Reading an antibody interface against a DUF3606 protein

The starting design is an antibody Fv modelled against a small DUF3606 domain-containing protein from Pseudomonadota. Every structure and outcome here comes from computation, and none from a binding experiment.

Target: MSDKVTISDIRRAGHCVSGAKAWFERHNLDFRDFIKNGIDEETFLASGDALGVAVVEHKRKLGNDG

Starting design: VH: EVQLQESGPGLAKPSQTLSLTCSVTGSSITRGEWNWIRKFPGNKLEYMGYIDYSGSTYYNPSLKSQISITRDTSKNHYYLQLNSVTTEDTATYYCAREDRVKSNLAVWGTGTTVTVSS VL: DIVLTQSPASLPVSLGQRATISCRASKSYDEDIAALLHWYQQKPGQPPKPLIYLLDDLESGVPARFSGSGSGTDFTLNIHPVEEEDAATYYCQHSFDLPFTFGGGTKLEIK

Folding the sequences together gives this model.
């Protein structure tokens, strides 16, 4: 739970949900499962994409919410 | 368990600044997202904005020139200010915590009613 | 802003029957994003109570006679069978984008 990225983290980082959907599709990640359950930080970062890194860095910089 | 309780003046006059407090117990406000919602006469709900665990805010654009959300982490309180109120700001005001996984407003305060009248 | 239009505004229903409450969004979203739709129950003198989150997941303690469904622009809350304690106003709310918006509410009345 605390190691997961959720849709709220994406919104907090200033990104829209439609942009997140497109990002998940480009990286062959299951967006429906993400909406329902979140995604591990490691899986999210594995893309190497600057967006994924920015969202995780924003989440980590401000601390986890359990 | 997380509990939220609003407090406010009950009555305000037009052109005044409305100030409300949300007192939070059972969780630190340095965790999560802390929201304000209001319900108008006629039962319409309006999302007003949030302050998050870092102190960053979001305001509904419909309110952006009027609204300010702040917090006092030492008291575990967060606040709503609404400037230059009119009778159209008469509503029941709720504070609520977002569930970051469910993406809904999972815990609500009991609400405080504010009437704006001359 | 996304407008959520609920219908009907008032819904009289007999005990034991089915209540169907509609919520329509002003923009269409694909089926995955459309899952960011939630339902609340509000009784007089109480705050809204979470009922259904993420389209079709029941909040803890909510009985199985409540269900949610929908896609695109059209979303539905069903209650079957309707019981006495279900008399309340029901609201849909989206978290597709900010600002979040609510439907106008549907008042369920037991006749």

Numbering runs sequentially along each chain. Binder residues carry VH or VL, and unlabelled residues belong to the target.

The site is largely helical and rich in positive charge. VH Glu33 pairs with Arg12, VH Glu98 with Arg11, and VH Arg100 with Asp9. Aspartates in the VL loops meet Lys21, Arg32 and Lys36, while VL Ile33 and VL Leu36 cover a nonpolar patch around Val17. Each step alters the incumbent, the best design so far.

What happens with VH G32S in CDR-H1, VH S103I in CDR-H3 and VL F100L in CDR-L3?

Prediction: Computed binding goes down. The complex cannot be placed with confidence, so the new contacts are unknown. VH Gly32 has no steady partner, but VH Ser103 hydrogen-bonds to Arg11 and VL Phe100 lies against it. Disturbing both neighbours of that arginine may be the cost.

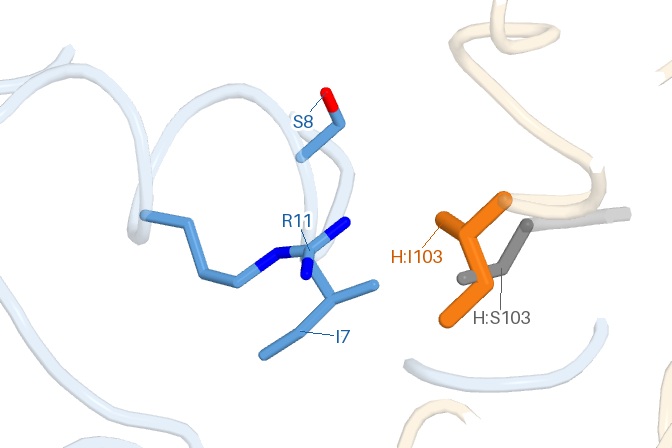
VH S103I near Ile7, Ser8 and Arg11, with the old side chain gray, the new one orange and target residues blue. Here and below, any dashes link polar atoms that lie close in one sampled model; the description keeps to bonds found in a majority of the models.

How does the design take VH S54G in CDR-H2, VL D57S in CDR-L2 and VL L98I in CDR-L3?

Prediction: Computed binding holds about level, and the incumbent stays. VL Ser57 replaces a salt bridge to Lys36 with a hydrogen bond, VL Ile98 keeps the contact with Arg11, and VH Gly54 grazes Leu62. Elsewhere VL Glu31 pairs with Arg32 and VH Ser103 releases Arg11, so gains and losses may cancel.

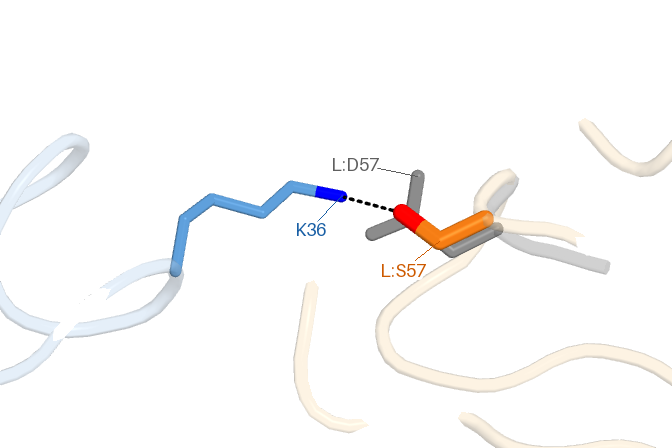
VL D57S beside Lys36.

What follows from VL S95P and VL F100V, both in CDR-L3?

Prediction: Computed binding goes down. Arg11 loses its hydrogen bond to the VL Ser95 backbone, its aromatic neighbour and its bond to VH Ser103. VL Pro95 only brushes Val17, and the shorter valine finds no steady partner. Arg11 seems to be left with too little support.

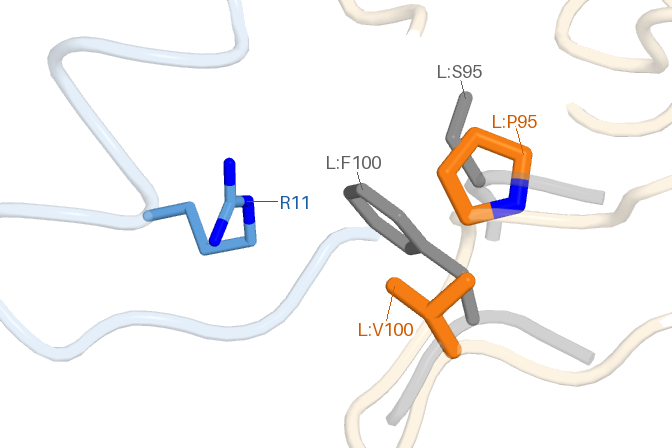
VL S95P and VL F100V with Arg11.

What about VH R100F in CDR-H3 with VL D30T in CDR-L1?

Prediction: Down goes computed binding, and the modelled placement is unreliable. In the incumbent, VH Arg100 pairs with Asp9 and hydrogen-bonds to Lys4 and Thr6, while VL Asp30 pairs with Lys21. Neither replacement can form a salt bridge, so either could be responsible.

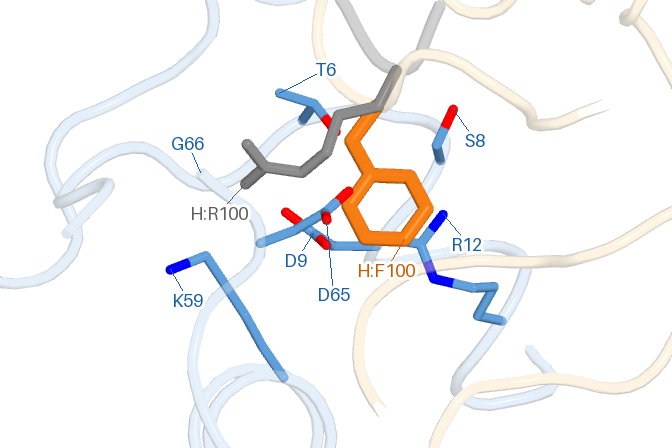
VH R100F among Thr6, Asp9, Arg12 and Lys59.

And VH R100K together with VL I33G in CDR-L1?

Prediction: Computed binding goes down. The lysine keeps the salt bridge to Asp9 and adds one to Asp65, but lacks the hydrogen bonds to Lys4 and Thr6. Glycine leaves Val17 without its isoleucine neighbour, and VL Asp32 stops resting against Phe31 and Arg32. This step alone cannot separate the effects.

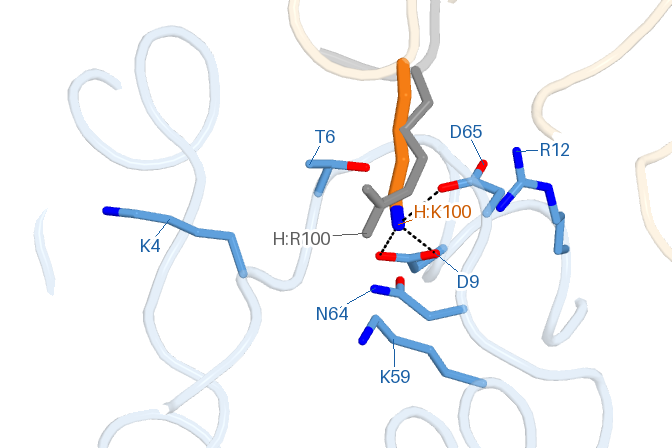
VH R100K near Lys4, Thr6, Asp9 and Asp65.

What does VH E33S, in CDR-H1, do alone?

Prediction: Computed binding is about unchanged. The glutamate forms a salt bridge with Arg12, which serine merely skims, while VH Arg100 settles against Asp9. A salt bridge can contribute little, perhaps because charged groups give up favourable contact with water to form it.

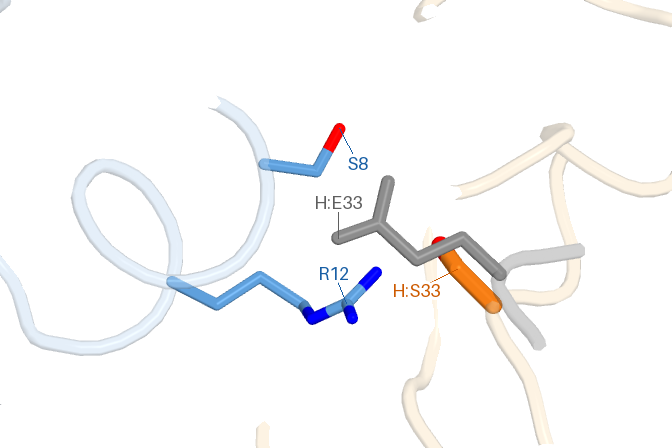
VH E33S near Ser8 and Arg12.

How does VL E31Q, in CDR-L1, fare?

Prediction: Computed binding stays about where it is. Glutamate and glutamine both make only glancing contact with Arg32, so the charge at this peripheral position appears to do little.

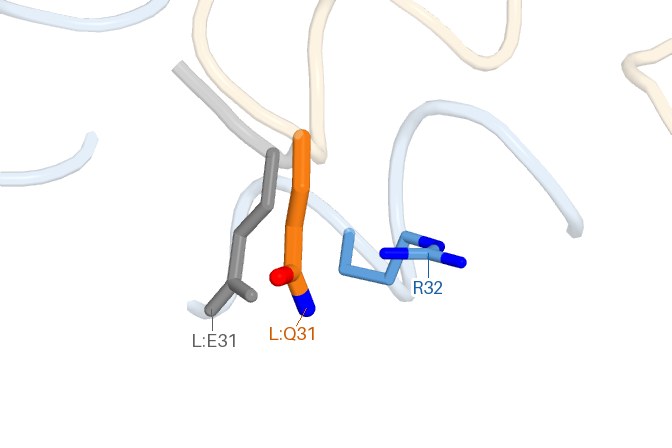
VL E31Q beside Arg32.

What is the effect of VL L36G, also in CDR-L1?

Prediction: Computed binding goes down. The leucine nestles against Ile7, Val17 and Ile35, whereas glycine reaches none of them, and VH Ser103 also loses its bond to Arg11. This substitution stands alone, so it is good evidence that covering the nonpolar patch matters.

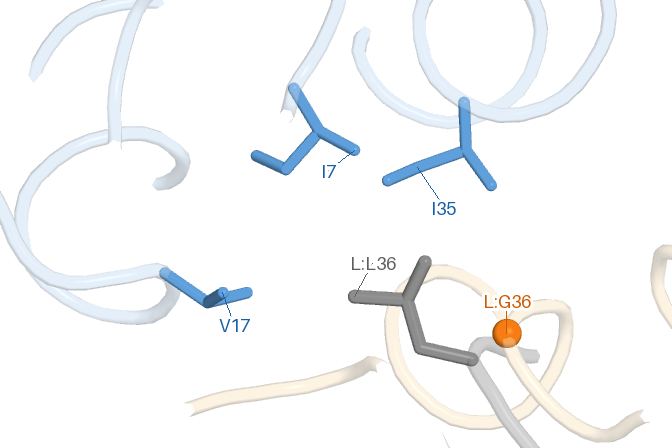
VL L36G facing Ile7, Val17 and Ile35.

What comes of VH V101I in CDR-H3 and VL A35L in CDR-L1?

Prediction: Computed binding goes up, and this design becomes the incumbent. VL Ala35 hardly reaches Arg32 and Ile35, but leucine lies against both and against Lys36. VH Ile101 trades the valine's contact with Met1 for light touches around Thr6 and Asn37. The leucine's fuller fit is a plausible cause, though it is not tested alone.

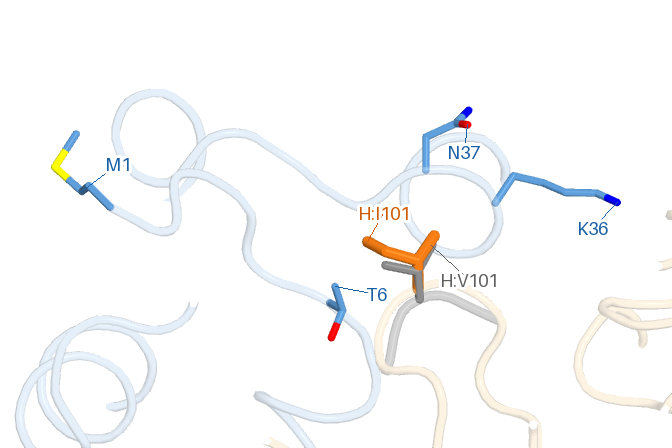
VH V101I with Met1, Thr6, Lys36 and Asn37.

How do VH D52E in CDR-H2, VL D32N in CDR-L1 and VL L98G in CDR-L3 combine?

Prediction: Computed binding shows no clear shift, so none is kept. VL Asn32 stays against Phe31 and Arg32 but loses the salt bridge to Lys21, and VL Gly98 gives up Arg11. Possibly in compensation, VH Glu52 reaches His58 and Leu62 where aspartate only grazes Arg12, and VH Arg100 engages Ser8, Asp9 and Arg12 more closely.

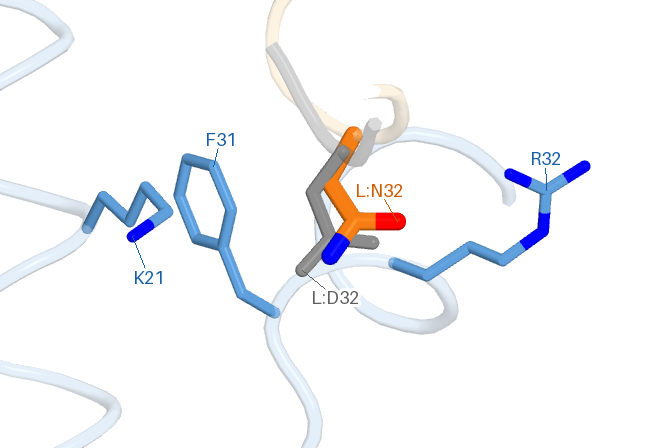
VL D32N near Lys21, Phe31 and Arg32.

What about VH Y53K in CDR-H2 with VL L35G in CDR-L1?

Prediction: Computed binding goes down. A tyrosine resting on Leu62 becomes a positive charge near Arg12, and glycine abandons the leucine's contacts with Arg32, Ile35 and Lys36. VH Glu98 also lets go of Ser8 and Arg12. Repulsion and lost packing may both contribute.

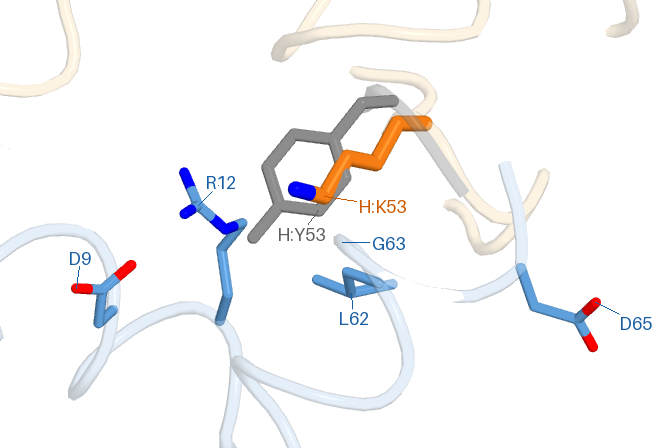
VH Y53K near Arg12 and Leu62.

What does VH E33S do on the present incumbent?

Prediction: Again computed binding is about level. The salt bridge to Arg12 gives way to a faint contact, and the repeated result suggests that this pairing is dispensable in both designs.

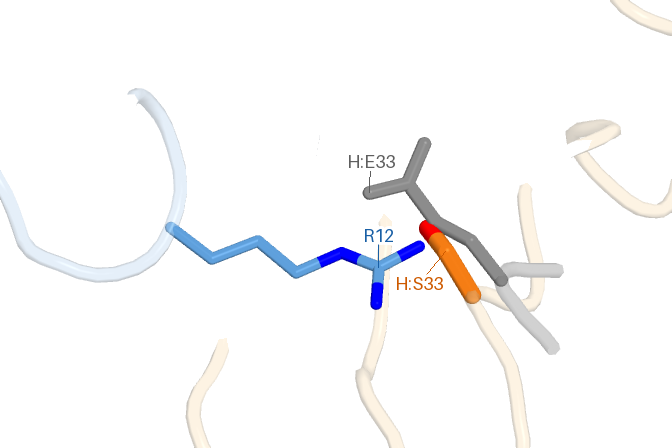
VH E33S beside Arg12.

What follows from VL D32W in CDR-L1, VL L54R in CDR-L2 and VL F96R in CDR-L3?

Prediction: Computed binding goes down sharply. Tryptophan contacts Lys21, Phe31 and Ile35 but cannot keep the salt bridge to Lys21. VL Arg54 stays against Lys36, and VL Arg96 gains closer contact with Val17 and a hydrogen bond to Ser18. However, VL Leu36 leaves Val17 and VL Asp57 leaves Lys36. Added bulk and positive charge probably suit this basic surface poorly, whatever new contacts they bring.

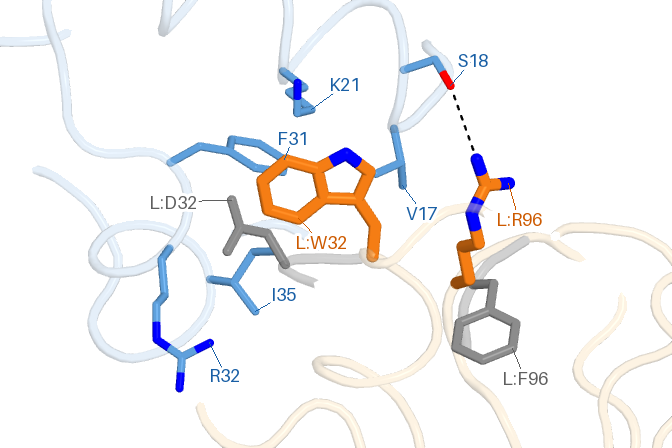
VL D32W and VL F96R near Val17, Ser18, Lys21 and Phe31, with the old binder laid onto the new pose.

How does VH R100K fare when paired with VL E31S?

Prediction: Computed binding scarcely moves, and the incumbent stays. Lysine keeps the salt bridge to Asp9 without the hydrogen bonds to Lys4 and Thr6, while VL Ser31 bonds to Arg32 through its backbone. Lysine can evidently be tolerated, which casts suspicion on VL I33G in the earlier pairing, although the surrounding design differs.

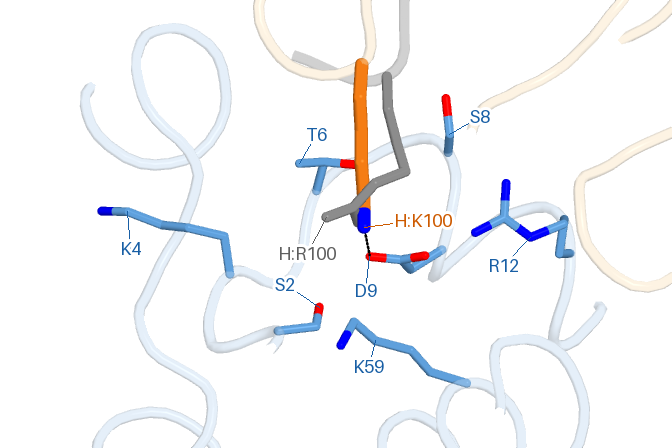
VH R100K near Thr6, Asp9, Arg12 and Lys59.

What does VH Y53H, in CDR-H2, do alone?

Prediction: Computed binding goes up, giving a new incumbent. Where tyrosine leans on Leu62, histidine sits against His58 and hydrogen-bonds to the backbone of His58 and Lys59. VH Asp52 also gains a bond to His58, though VL Leu36 slips off Ile7. A compact, mostly uncharged polar ring seems to suit this helix end.

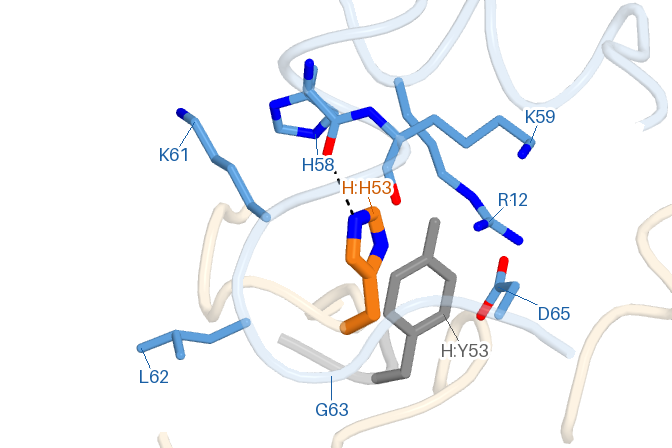
VH Y53H near His58, Lys59 and Leu62.

What happens with VL E31G in CDR-L1, VL D56I in CDR-L2 and VL F96L in CDR-L3?

Prediction: Computed binding goes down. VL positions 31 and 96 make only light contacts before and after, but isoleucine ends the salt bridge from VL Asp56 to Lys36. VL Leu54 also leaves Lys36 and VL Leu98 leaves Arg11, although VL Leu36 regains Ile7. The looser hold on Lys36 is a likely contributor.

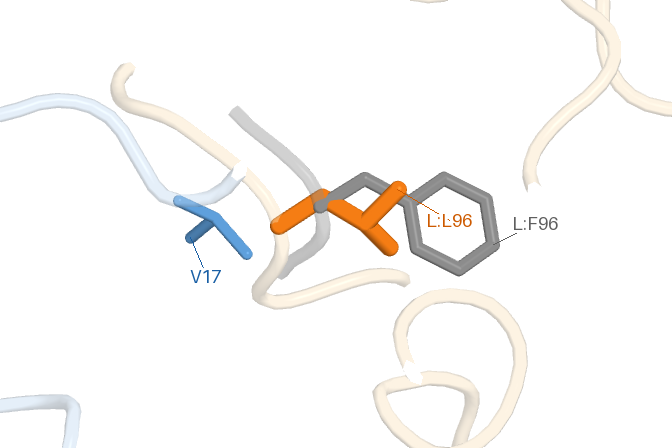
VL F96L beside Val17.

And VH I101L in CDR-H3, with VL E31P in CDR-L1 and VL S95N in CDR-L3?

Prediction: Computed binding goes up, and all three join the incumbent. Their own contacts do not explain why: VH Leu101 and VL Asn95 touch the target as lightly as their predecessors, and VL Pro31 loses even the brush with Arg32. The gain may be indirect, since VH Glu33 now pairs with Arg11, VH Tyr50 meets Arg12 and VL Leu54 meets Ile35.

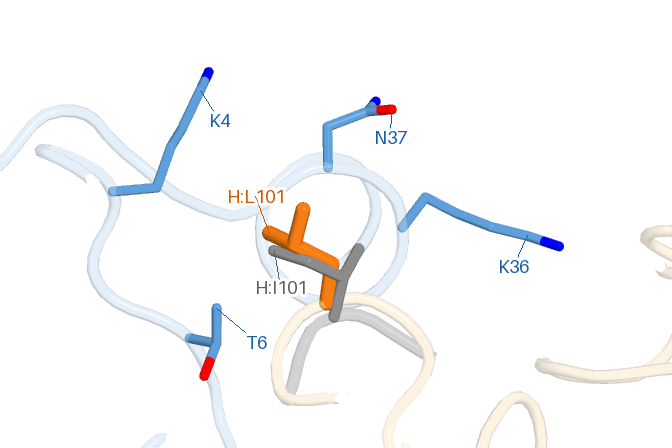
VH I101L near Lys4, Thr6, Lys36 and Asn37.

What comes of VH Y50L in CDR-H2 with VL D30G in CDR-L1?

Prediction: Computed binding goes down. Leucine loses the tyrosine's contact with Arg12, and glycine loses the salt bridge to Lys21. Arg11 gains a backbone bond from VL Asn95 but parts from VH Glu33 and VH Glu98. Several basic residues lose partners at once, so neither substitution can be singled out.

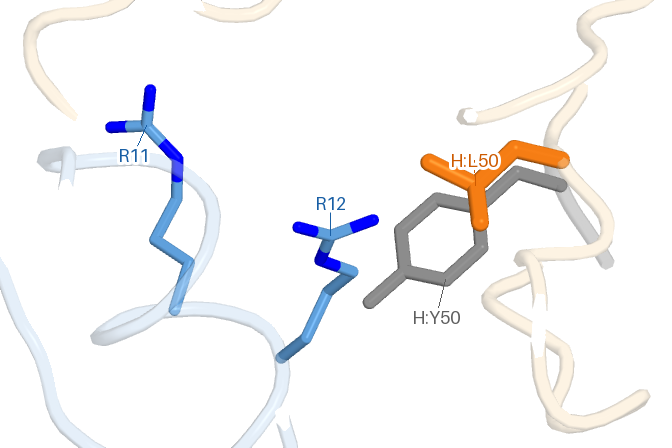
VH Y50L near Arg11 and Arg12.

The best design overall carries VH Y53H and V101L with VL E31P, A35L and S95N. Its computed binding is far above that of the start, and its interface is modelled with confidence.

Final design: VH: EVQLQESGPGLAKPSQTLSLTCSVTGSSITRGEWNWIRKFPGNKLEYMGYIDHSGSTYYNPSLKSQISITRDTSKNHYYLQLNSVTTEDTATYYCAREDRLKSNLAVWGTGTTVTVSS VL: DIVLTQSPASLPVSLGQRATISCRASKSYDPDIALLLHWYQQKPGQPPKPLIYLLDDLESGVPARFSGSGSGTDFTLNIHPVEEEDAATYYCQHNFDLPFTFGGGTKLEIK

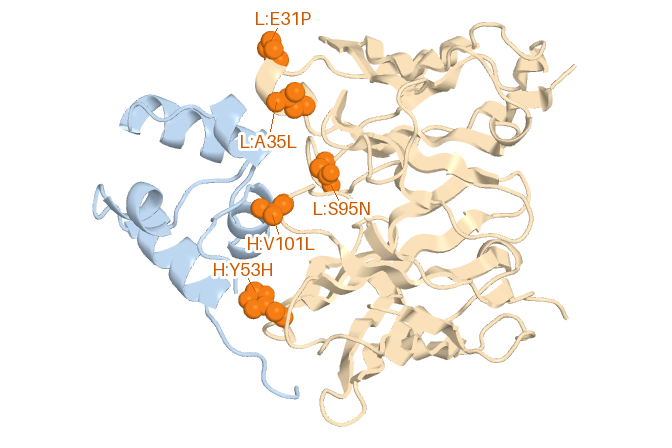
The final complex, with the target pale blue, the binder pale orange and side chains that differ from the start as orange spheres.

What, then, does this target want? The predictions favor nonpolar side chains over Val17 and Ile35. VL Leu36 has the clearest support, with VL Ile33 and VL Leu35 alongside it. They also favor histidine at VH 53, where it can bond to the backbone of His58 and Lys59.

Around the basic residues, the predictions favor acidic partners combined with close packing. VH Glu98 pairs with Arg11 and Arg12, flanked by VL Phe100 and VH Tyr50. VL Asp30 meets Lys21, while VL Asp56 and VL Leu54 hold Lys36. VH 100 is a place for positive charge, with arginine or lysine facing Asp9. These preferences are less certain because they rest on combined substitutions. VL 31 accepts varied side chains, and VH 33 tolerates serine in the earlier designs.

The predictions argue against glycine over the nonpolar patch, new positive charges beside Arg12 or Lys36, and removing several partners of Arg11 at once.